Designing a minibinder against a YlbF family regulator

The target is a YlbF family regulator, or possibly one domain of it: MYSTMTNVDILQEVYDFSDFITSSEVFLHYIETKRALEKNRDAQRMITHFQALKEKYEEVQRFGKYHPDFDKVTKEVREWKRKVDTNLFVSEFKKAEEELNQLLVEISQIVANAVSTHIKVPTGNPFFDQGGCGTGGCGSGGGCGCSTKKK

The binder starts as: SSSPRNKLAVAIVEALAELQIQVQLDSEKYFGDRDDPKFREERKKAWYEWVESVREELEKQDQ

Structure prediction before any mutation:
Amino acid sequence: MYSTMTNVDILQEVYDFSDFITSSEVFLHYIETKRALEKNRDAQRMITHFQALKEKYEEVQRFGKYHPDFDKVTKEVREWKRKVDTNLFVSEFKKAEEELNQLLVEISQIVANAVSTHIKVPTGNPFFDQGGCGTGGCGSGGGCGCSTKKK
Amino acid sequence: SSSPRNKLAVAIVEALAELQIQVQLDSEKYFGDRDDPKFREERKKAWYEWVESVREELEKQDQ
């Protein structure tokens, strides 16, 4: 019995697991905010403008500080990033994405830890990817250093 | 050649990796300072390597 679990049984368990995630409030909220952002013309126009401005910034950086537009373009990039980040549709999507990402990282770490405690989930944060801090530990008392990139 | 339990674990890890890749790519489309295609491939690679490390560890434990 234990050794006769079929491929059909395995697929069913994976589907049940996937359904658990994709029916969660966190996942549905992510989809809702993503769709709202995609449909909002003002937000999409701002994002498109910001992306074009970032391309100009990269061109200016190739010449460095001596480019006549260096200060102007750098300031524009900073100002437009703030405008994009404070747009209500963008900010709601960011919040929802952050919650979903945290949930998925936690689930992924639990699954990986069941296999081996030295397997680390890639988080997109190089500090966590080093395996130095370990378990969710930035909240355990001010000494962790996981957030060293603050101003 | 692997046990049904190990096949299930790998399938779950693959589904998680795929979902995480989708979520991170969507976020980067709108907010990332790193929308360079090479950097996107490096993130995908990190998740695929995570899946492989789980698969390899399970195979070691079965031996």

Every structure and outcome here is a model's prediction, and none rests on a binding measurement.

What does Y30K/F31M/E57Y do to the starting binder? It ranks lower. In the first helix, the new K30 forms a salt bridge with target E38. M31 in the loop and Y57 in the second helix keep their predecessors' partners, while binder Q61 loses a hydrogen bond to the backbone of target V115. No single mutation can be blamed. The starting design remains the template, the best design so far, which is replaced only when a step outranks it.

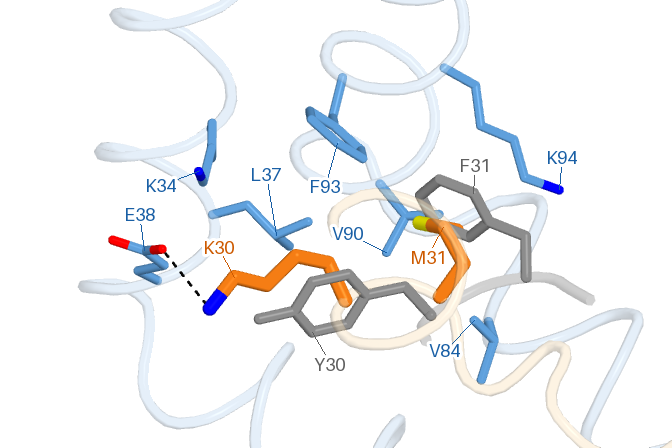
F31M and Y30K near target E38, V90, F93 and K94, with old side chains gray, new ones orange and target residues blue. These views use one predicted model apiece and draw its polar contacts as dashes; a bond that most other predictions lack is treated as absent in the text.

How does L19V/Y30R/D35E compare? By the model, it is less likely to bind. Binder L19, in the first helix, rests against target I21 and L104, but the shorter valine only grazes L104. R30 pairs with target E38 while bringing its positive charge close to target K34, and E35 makes little contact. Lost hydrophobic packing and charge repulsion may both contribute.

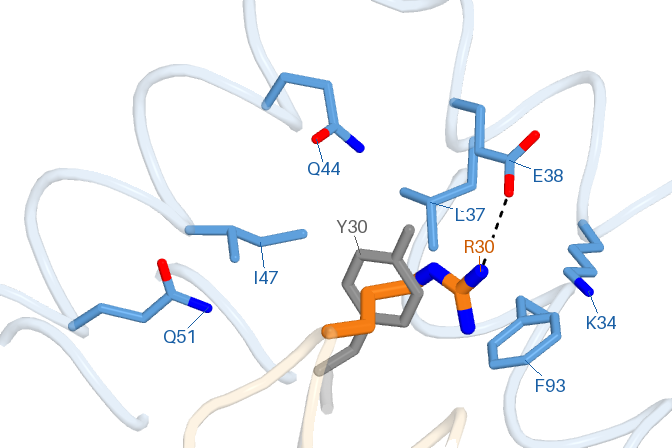
Y30R with target K34, E38, Q51 and F93.

What about K7E/K29R/F31D? The rank is about the same, so the template stays. Binder F31 lies against target V90, F93 and K94. Aspartate gives up the hydrophobic partners and forms a salt bridge with K94, though it sits near the like charge of target D85. R29 gains a backbone hydrogen bond with target Q51, and residue 7 still touches target I10. The gains and losses may cancel.

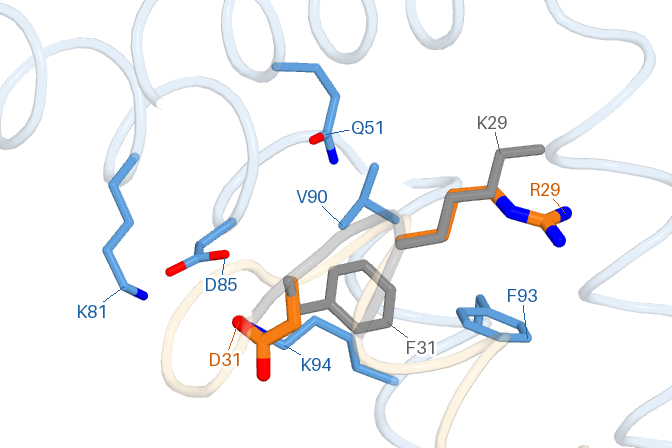
F31D and K29R with target Q51, D85, F93 and K94.

What happens with L16V alone? The design ranks far lower. From the first helix, leucine reaches target F17, I107, S108 and V111, a largely hydrophobic patch. Valine keeps only F17, and the binder shifts on the target. It is just as nonpolar but a carbon shorter and branched closer to the backbone, so this site appears to need reach and shape as well as hydrophobicity.

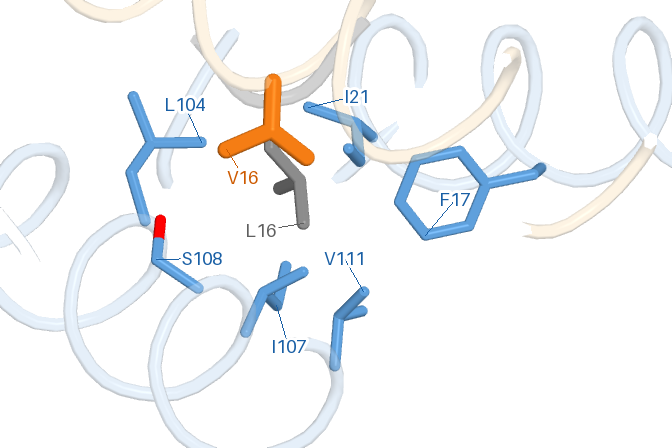
L16V with target F17, I107, S108 and V111.

And W47F, in the second helix? Its predicted chance of binding is essentially unchanged. Tryptophan sits against V121 and P122 in a target loop, whereas phenylalanine touches P122 and G124. A smaller ring seems adequate here, but with no gain the template keeps W47.

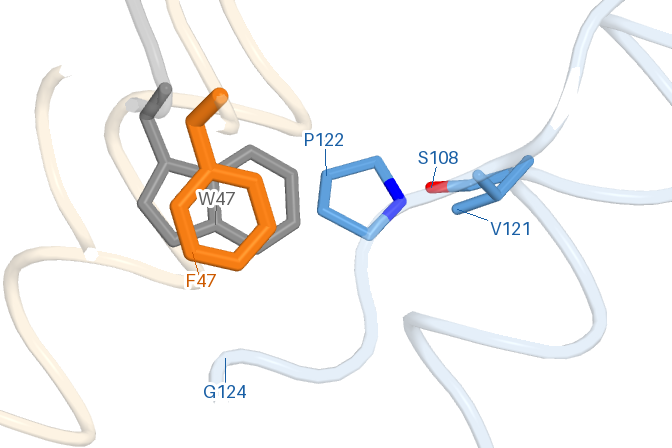
W47F with target V121, P122 and G124.

Where does L16S/K29E/E57L/L58F land? It ranks far below the template. The model cannot place this binder reliably, so there are no new contacts to read. A small polar serine is unlikely to replace L16 against target F17, I107 and V111, which fits the valine result. The other mutations may add to the damage, since binder E57 and L58 both contact target V115 in the template.

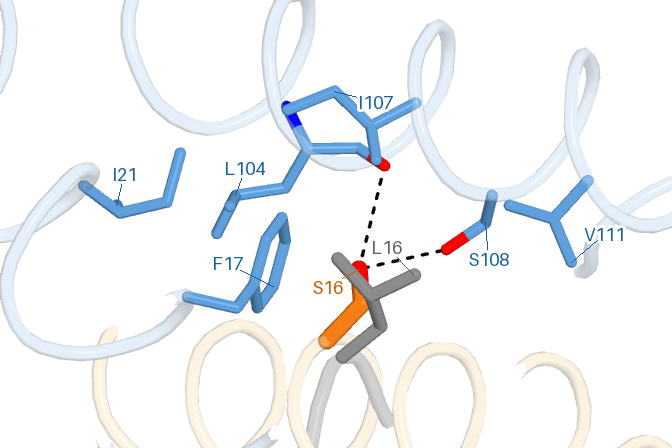
L16S with target F17, I107, S108 and V111.

What does L16Y do by itself? The model finds it much less likely to bind, and again settles on no trustworthy arrangement. Tyrosine is bulkier than leucine and ends in a polar hydroxyl. With smaller and larger replacements both faring badly, the likely explanation is a snug hydrophobic site that suits leucine's shape.

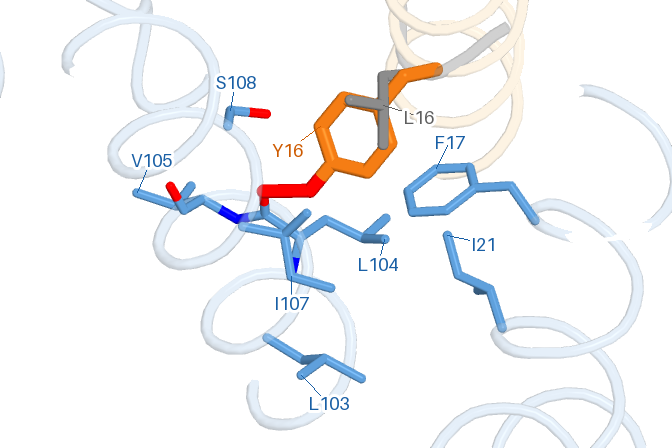
L16Y with target F17, L104, I107 and S108.

What comes of A15V, one position away? This design ranks higher and becomes the template. Alanine only brushes target S18, while valine reaches the ring of target F17, which binder I12 and L16 also contact. The added methyl groups probably extend that hydrophobic cluster, outweighing the contact that binder V23 loses with target Y30. As the only mutation, A15V earns the credit.

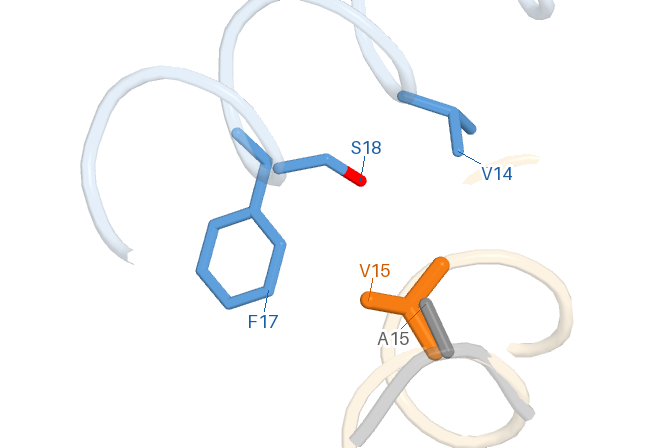
A15V with target V14, F17 and S18.

How does the new template respond to P4N/I12L/F31K? Its rank hardly moves, and the mutations are not kept. N4 hydrogen-bonds to the backbone of target M5, and L12 holds on to target F17 while trading V111 for V14. K31 leaves target V90 and F93 but forms a salt bridge with target E97. Position 31 has now accepted either charge, perhaps because the target offers both K94 and E97 nearby.

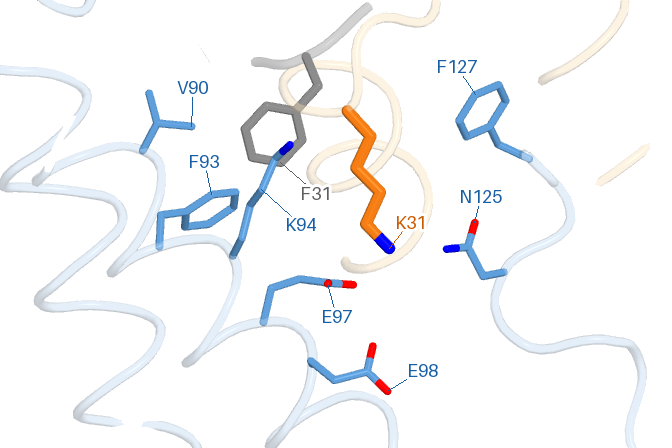
F31K with target V90, F93, K94 and E97.

What follows from L8F/W50H/V54R? The rank falls sharply, and no dependable complex emerges. In the template's second helix, W50 covers target S108, A112, V121 and P122, while V54 meets target V115 and I119. Putting a smaller polar ring and a long charged chain on this mostly nonpolar surface is a plausible cause. However, binder L8, beside target I10 and E13, changes at the same time.

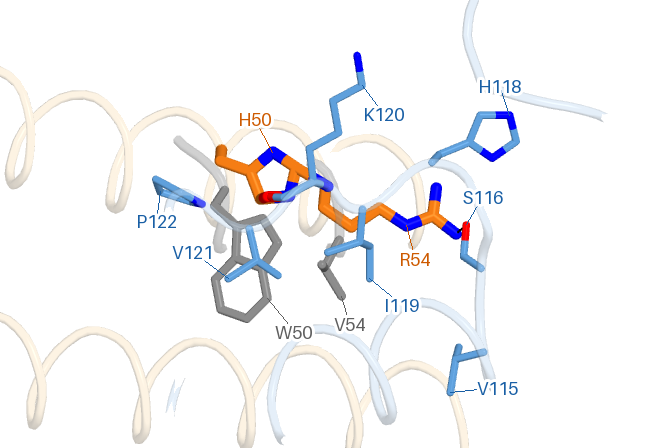
W50H and V54R with target V115, I119, V121 and P122.

How does A9L/I12M/V23R/E28Y fare? It is more likely to bind, by the model, and the whole set enters the template. In the first helix, L9 reaches target V115, where alanine had no lasting contact. R23 keeps valine's contacts with target E97 and L100, lies along target Y30, and adds a salt bridge to E97 and a hydrogen bond to N101. Arginine suits such a mixed surface because its carbon chain can pack while its charged tip finds polar partners. M12 keeps isoleucine's contacts, and Y28 scarcely meets the target. L9 and R23 look like the contributors, though neither is tested alone.

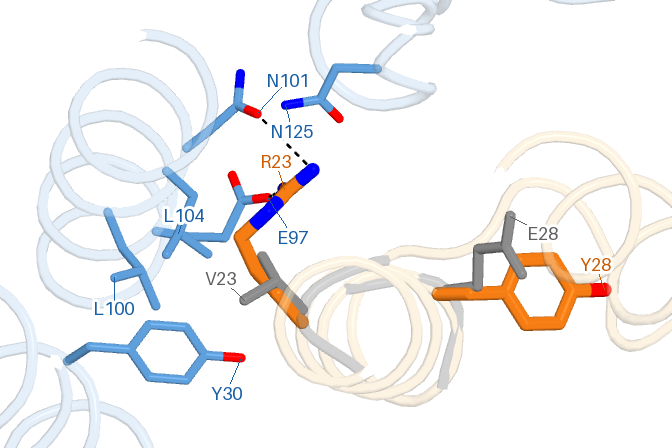
V23R and E28Y with target Y30, E97, L100 and N101.

What is the effect of A11L/F31Y/W50F? It ranks about level with the template, which stays. L11 touches target V14 as alanine did, and Y31 gives up target V90 while hydrogen-bonding to target E97. F50 retains all of tryptophan's partners and adds target I119, suggesting that another hydrophobic ring can cover this patch.

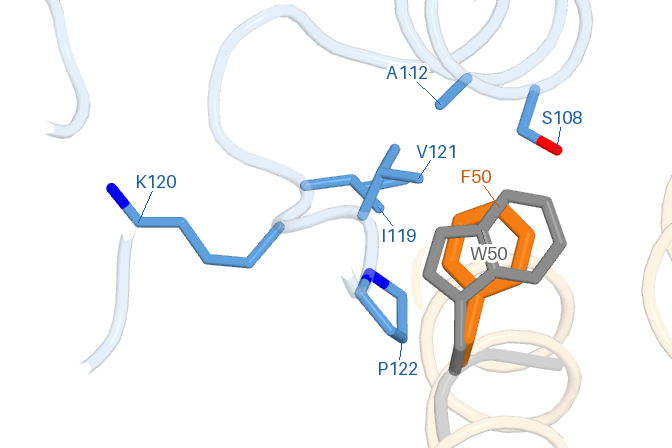
W50F with target A112, I119, V121 and P122.

And P4F/R5I/D26L/W50N? This one ranks lower. N50 hydrogen-bonds to the backbone of target K120, but of tryptophan's partners it keeps only P122. L26 cannot make aspartate's salt bridge with target K34 or its hydrogen bond with target Y30. I5 loses arginine's hydrogen bond to the backbone of target A114, and F4 moves away from target Y2 and S3. Any of these losses could matter, although asparagine joins histidine as a polar residue at position 50 in a poorer design.

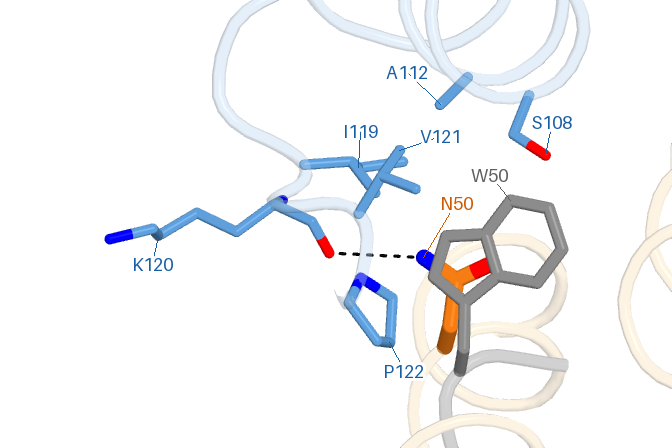
W50N with target A112, K120, V121 and P122.

What does P4A/F31Y/W50F give? The model sees no real difference from the template, and nothing is adopted. Y31 again bonds to target E97, and F50 again spans tryptophan's patch plus target I119. A4 keeps target I10 but lets go of Y2 and S3, which suggests that those contacts near the binder's N-terminus count for little.

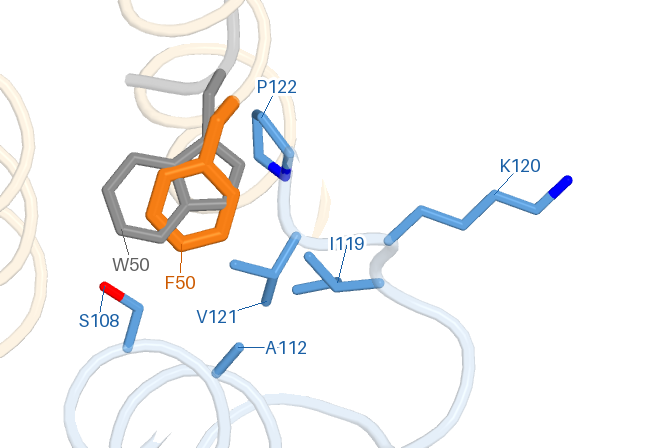
W50F with target S108, A112, I119 and P122.

What happens when the loop takes D35F alone? The rank stays about where it was, so the mutation is set aside. Neither aspartate nor phenylalanine makes a consistent contact with the target, and binder G32 loses its backbone hydrogen bond with target K54. A hydrophobic ring presumably offers little unless it is held against a surface.

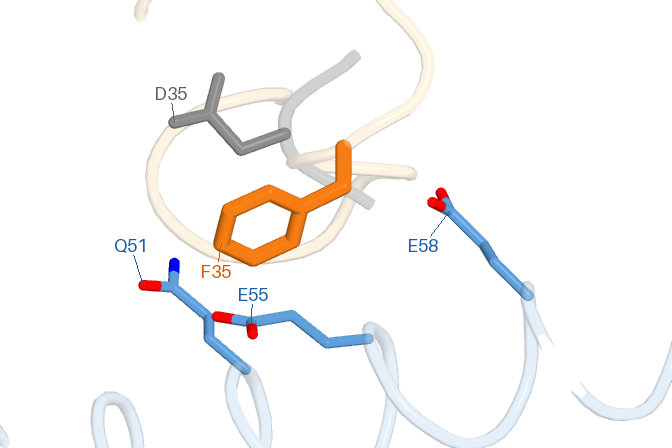
D35F with target Q51, E55 and E58.

How about R23K/Q24N/D33G? It is predicted to be about as likely to bind, and the template is unchanged. K23 reproduces arginine's salt bridge with target E97 and hydrogen bond with N101, so either long positive side chain seems to serve. Residue 24 remains at the fringe of the interface. G33 loses a backbone hydrogen bond with target K54 at no evident cost.

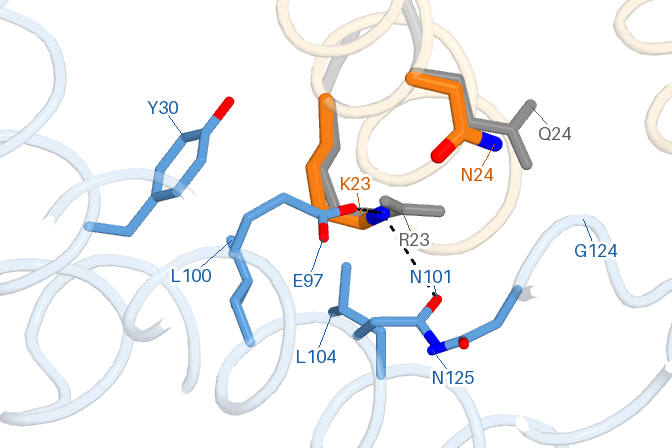
R23K and Q24N with target Y30, E97, L100 and N101.

What does the combination S27A/D35F/S53E do? It ranks higher and takes over as the template. This time F35 lies against target K54, Y57 and V77, where an aromatic ring and nonpolar carbons suit it. A27 eases away from target E97, and the longer E53, in the second helix, reaches target I119. Binder Y28 and G32 also gain backbone hydrogen bonds with target K54 and D85, respectively. Since D35F alone made no difference, the gain needs at least one of its companions, perhaps to let the loop settle differently.

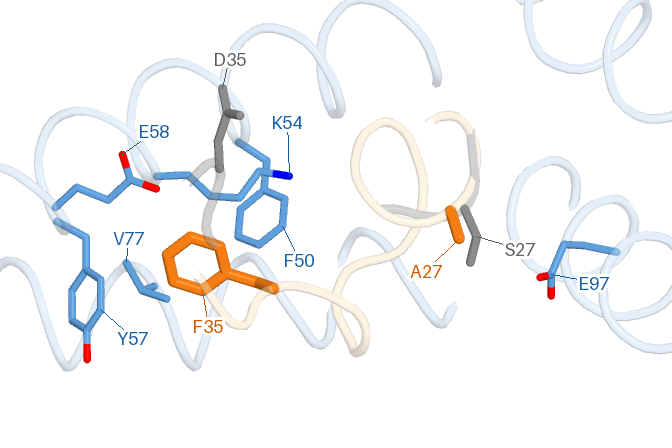
D35F and S27A with target K54, Y57, V77 and E97, the old binder laid onto the new pose.

And what of A27Q/Y30V/E53N/L58F? By the model, binding becomes much less likely, and the mutations are dropped. Binder Y30 now rests on target L37, I47 and F93 and hydrogen-bonds to E38, whereas valine loses both I47 and the bond. N53 slips away from target I119, Q27 hardly touches the target, and F58 meets target V115 as leucine did. Binder Y28 also loses its bond with target K54. The drop may reflect these losses together, and the contacts do not single out a cause.

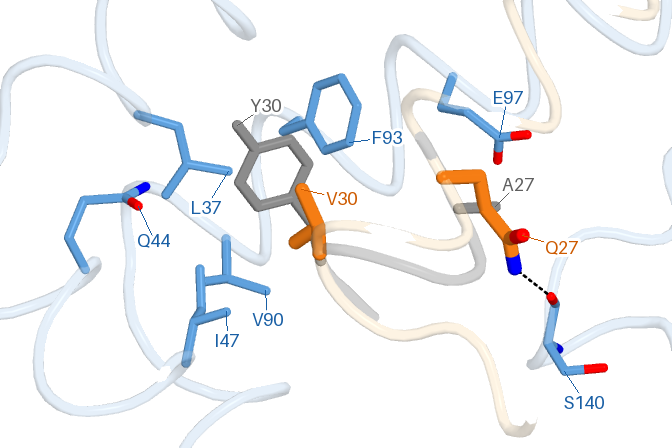
Y30V and A27Q with target L37, I47, F93 and E97.

The best design overall therefore carries A9L/I12M/A15V/V23R/S27A/E28Y/D35F/S53E. It ranks far above the start, and the model is confident of its interface: SSSPRNKLLVAMVEVLAELQIQRQLDAYKYFGDRFDPKFREERKKAWYEWVEEVREELEKQDQ

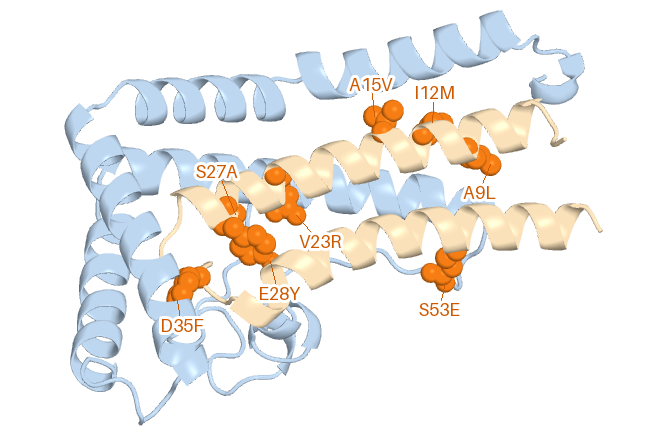
The whole final complex, with the target pale blue, the binder pale orange and the side chains that differ from the start as orange spheres.

So what does this target want from a binder? The predictions favor, above all, a closely fitted hydrophobic face on the first helix. Binder position 16 should stay leucine, against target F17, I107 and V111, with valine at 15 also reaching F17. The best design surrounds these with nonpolar residues at 9, 12 and 19. On the second helix, the predictions favor tryptophan or phenylalanine at binder 47 and 50, over target P122 and its neighbors, and support keeping V54 and L58 against target V115.

Toward the binder's loop, the favored chemistry is more mixed: arginine or lysine at 23 for target E97 and N101, aspartate at 26 for target K34, and tyrosine at 30 for target L37, E38 and F93. Phenylalanine at 35 finds target Y57 and V77 only in the company of S27A/S53E, while position 31 tolerates both aromatic and charged residues.

The clearest thing to avoid is a smaller or bulkier residue at binder position 16. Polar residues at 50, arginine at 54, phenylalanine at 58, a shorter side chain at 19 and replacements for binder Y30 are also suspect, though each appears only alongside other mutations in designs that rank lower.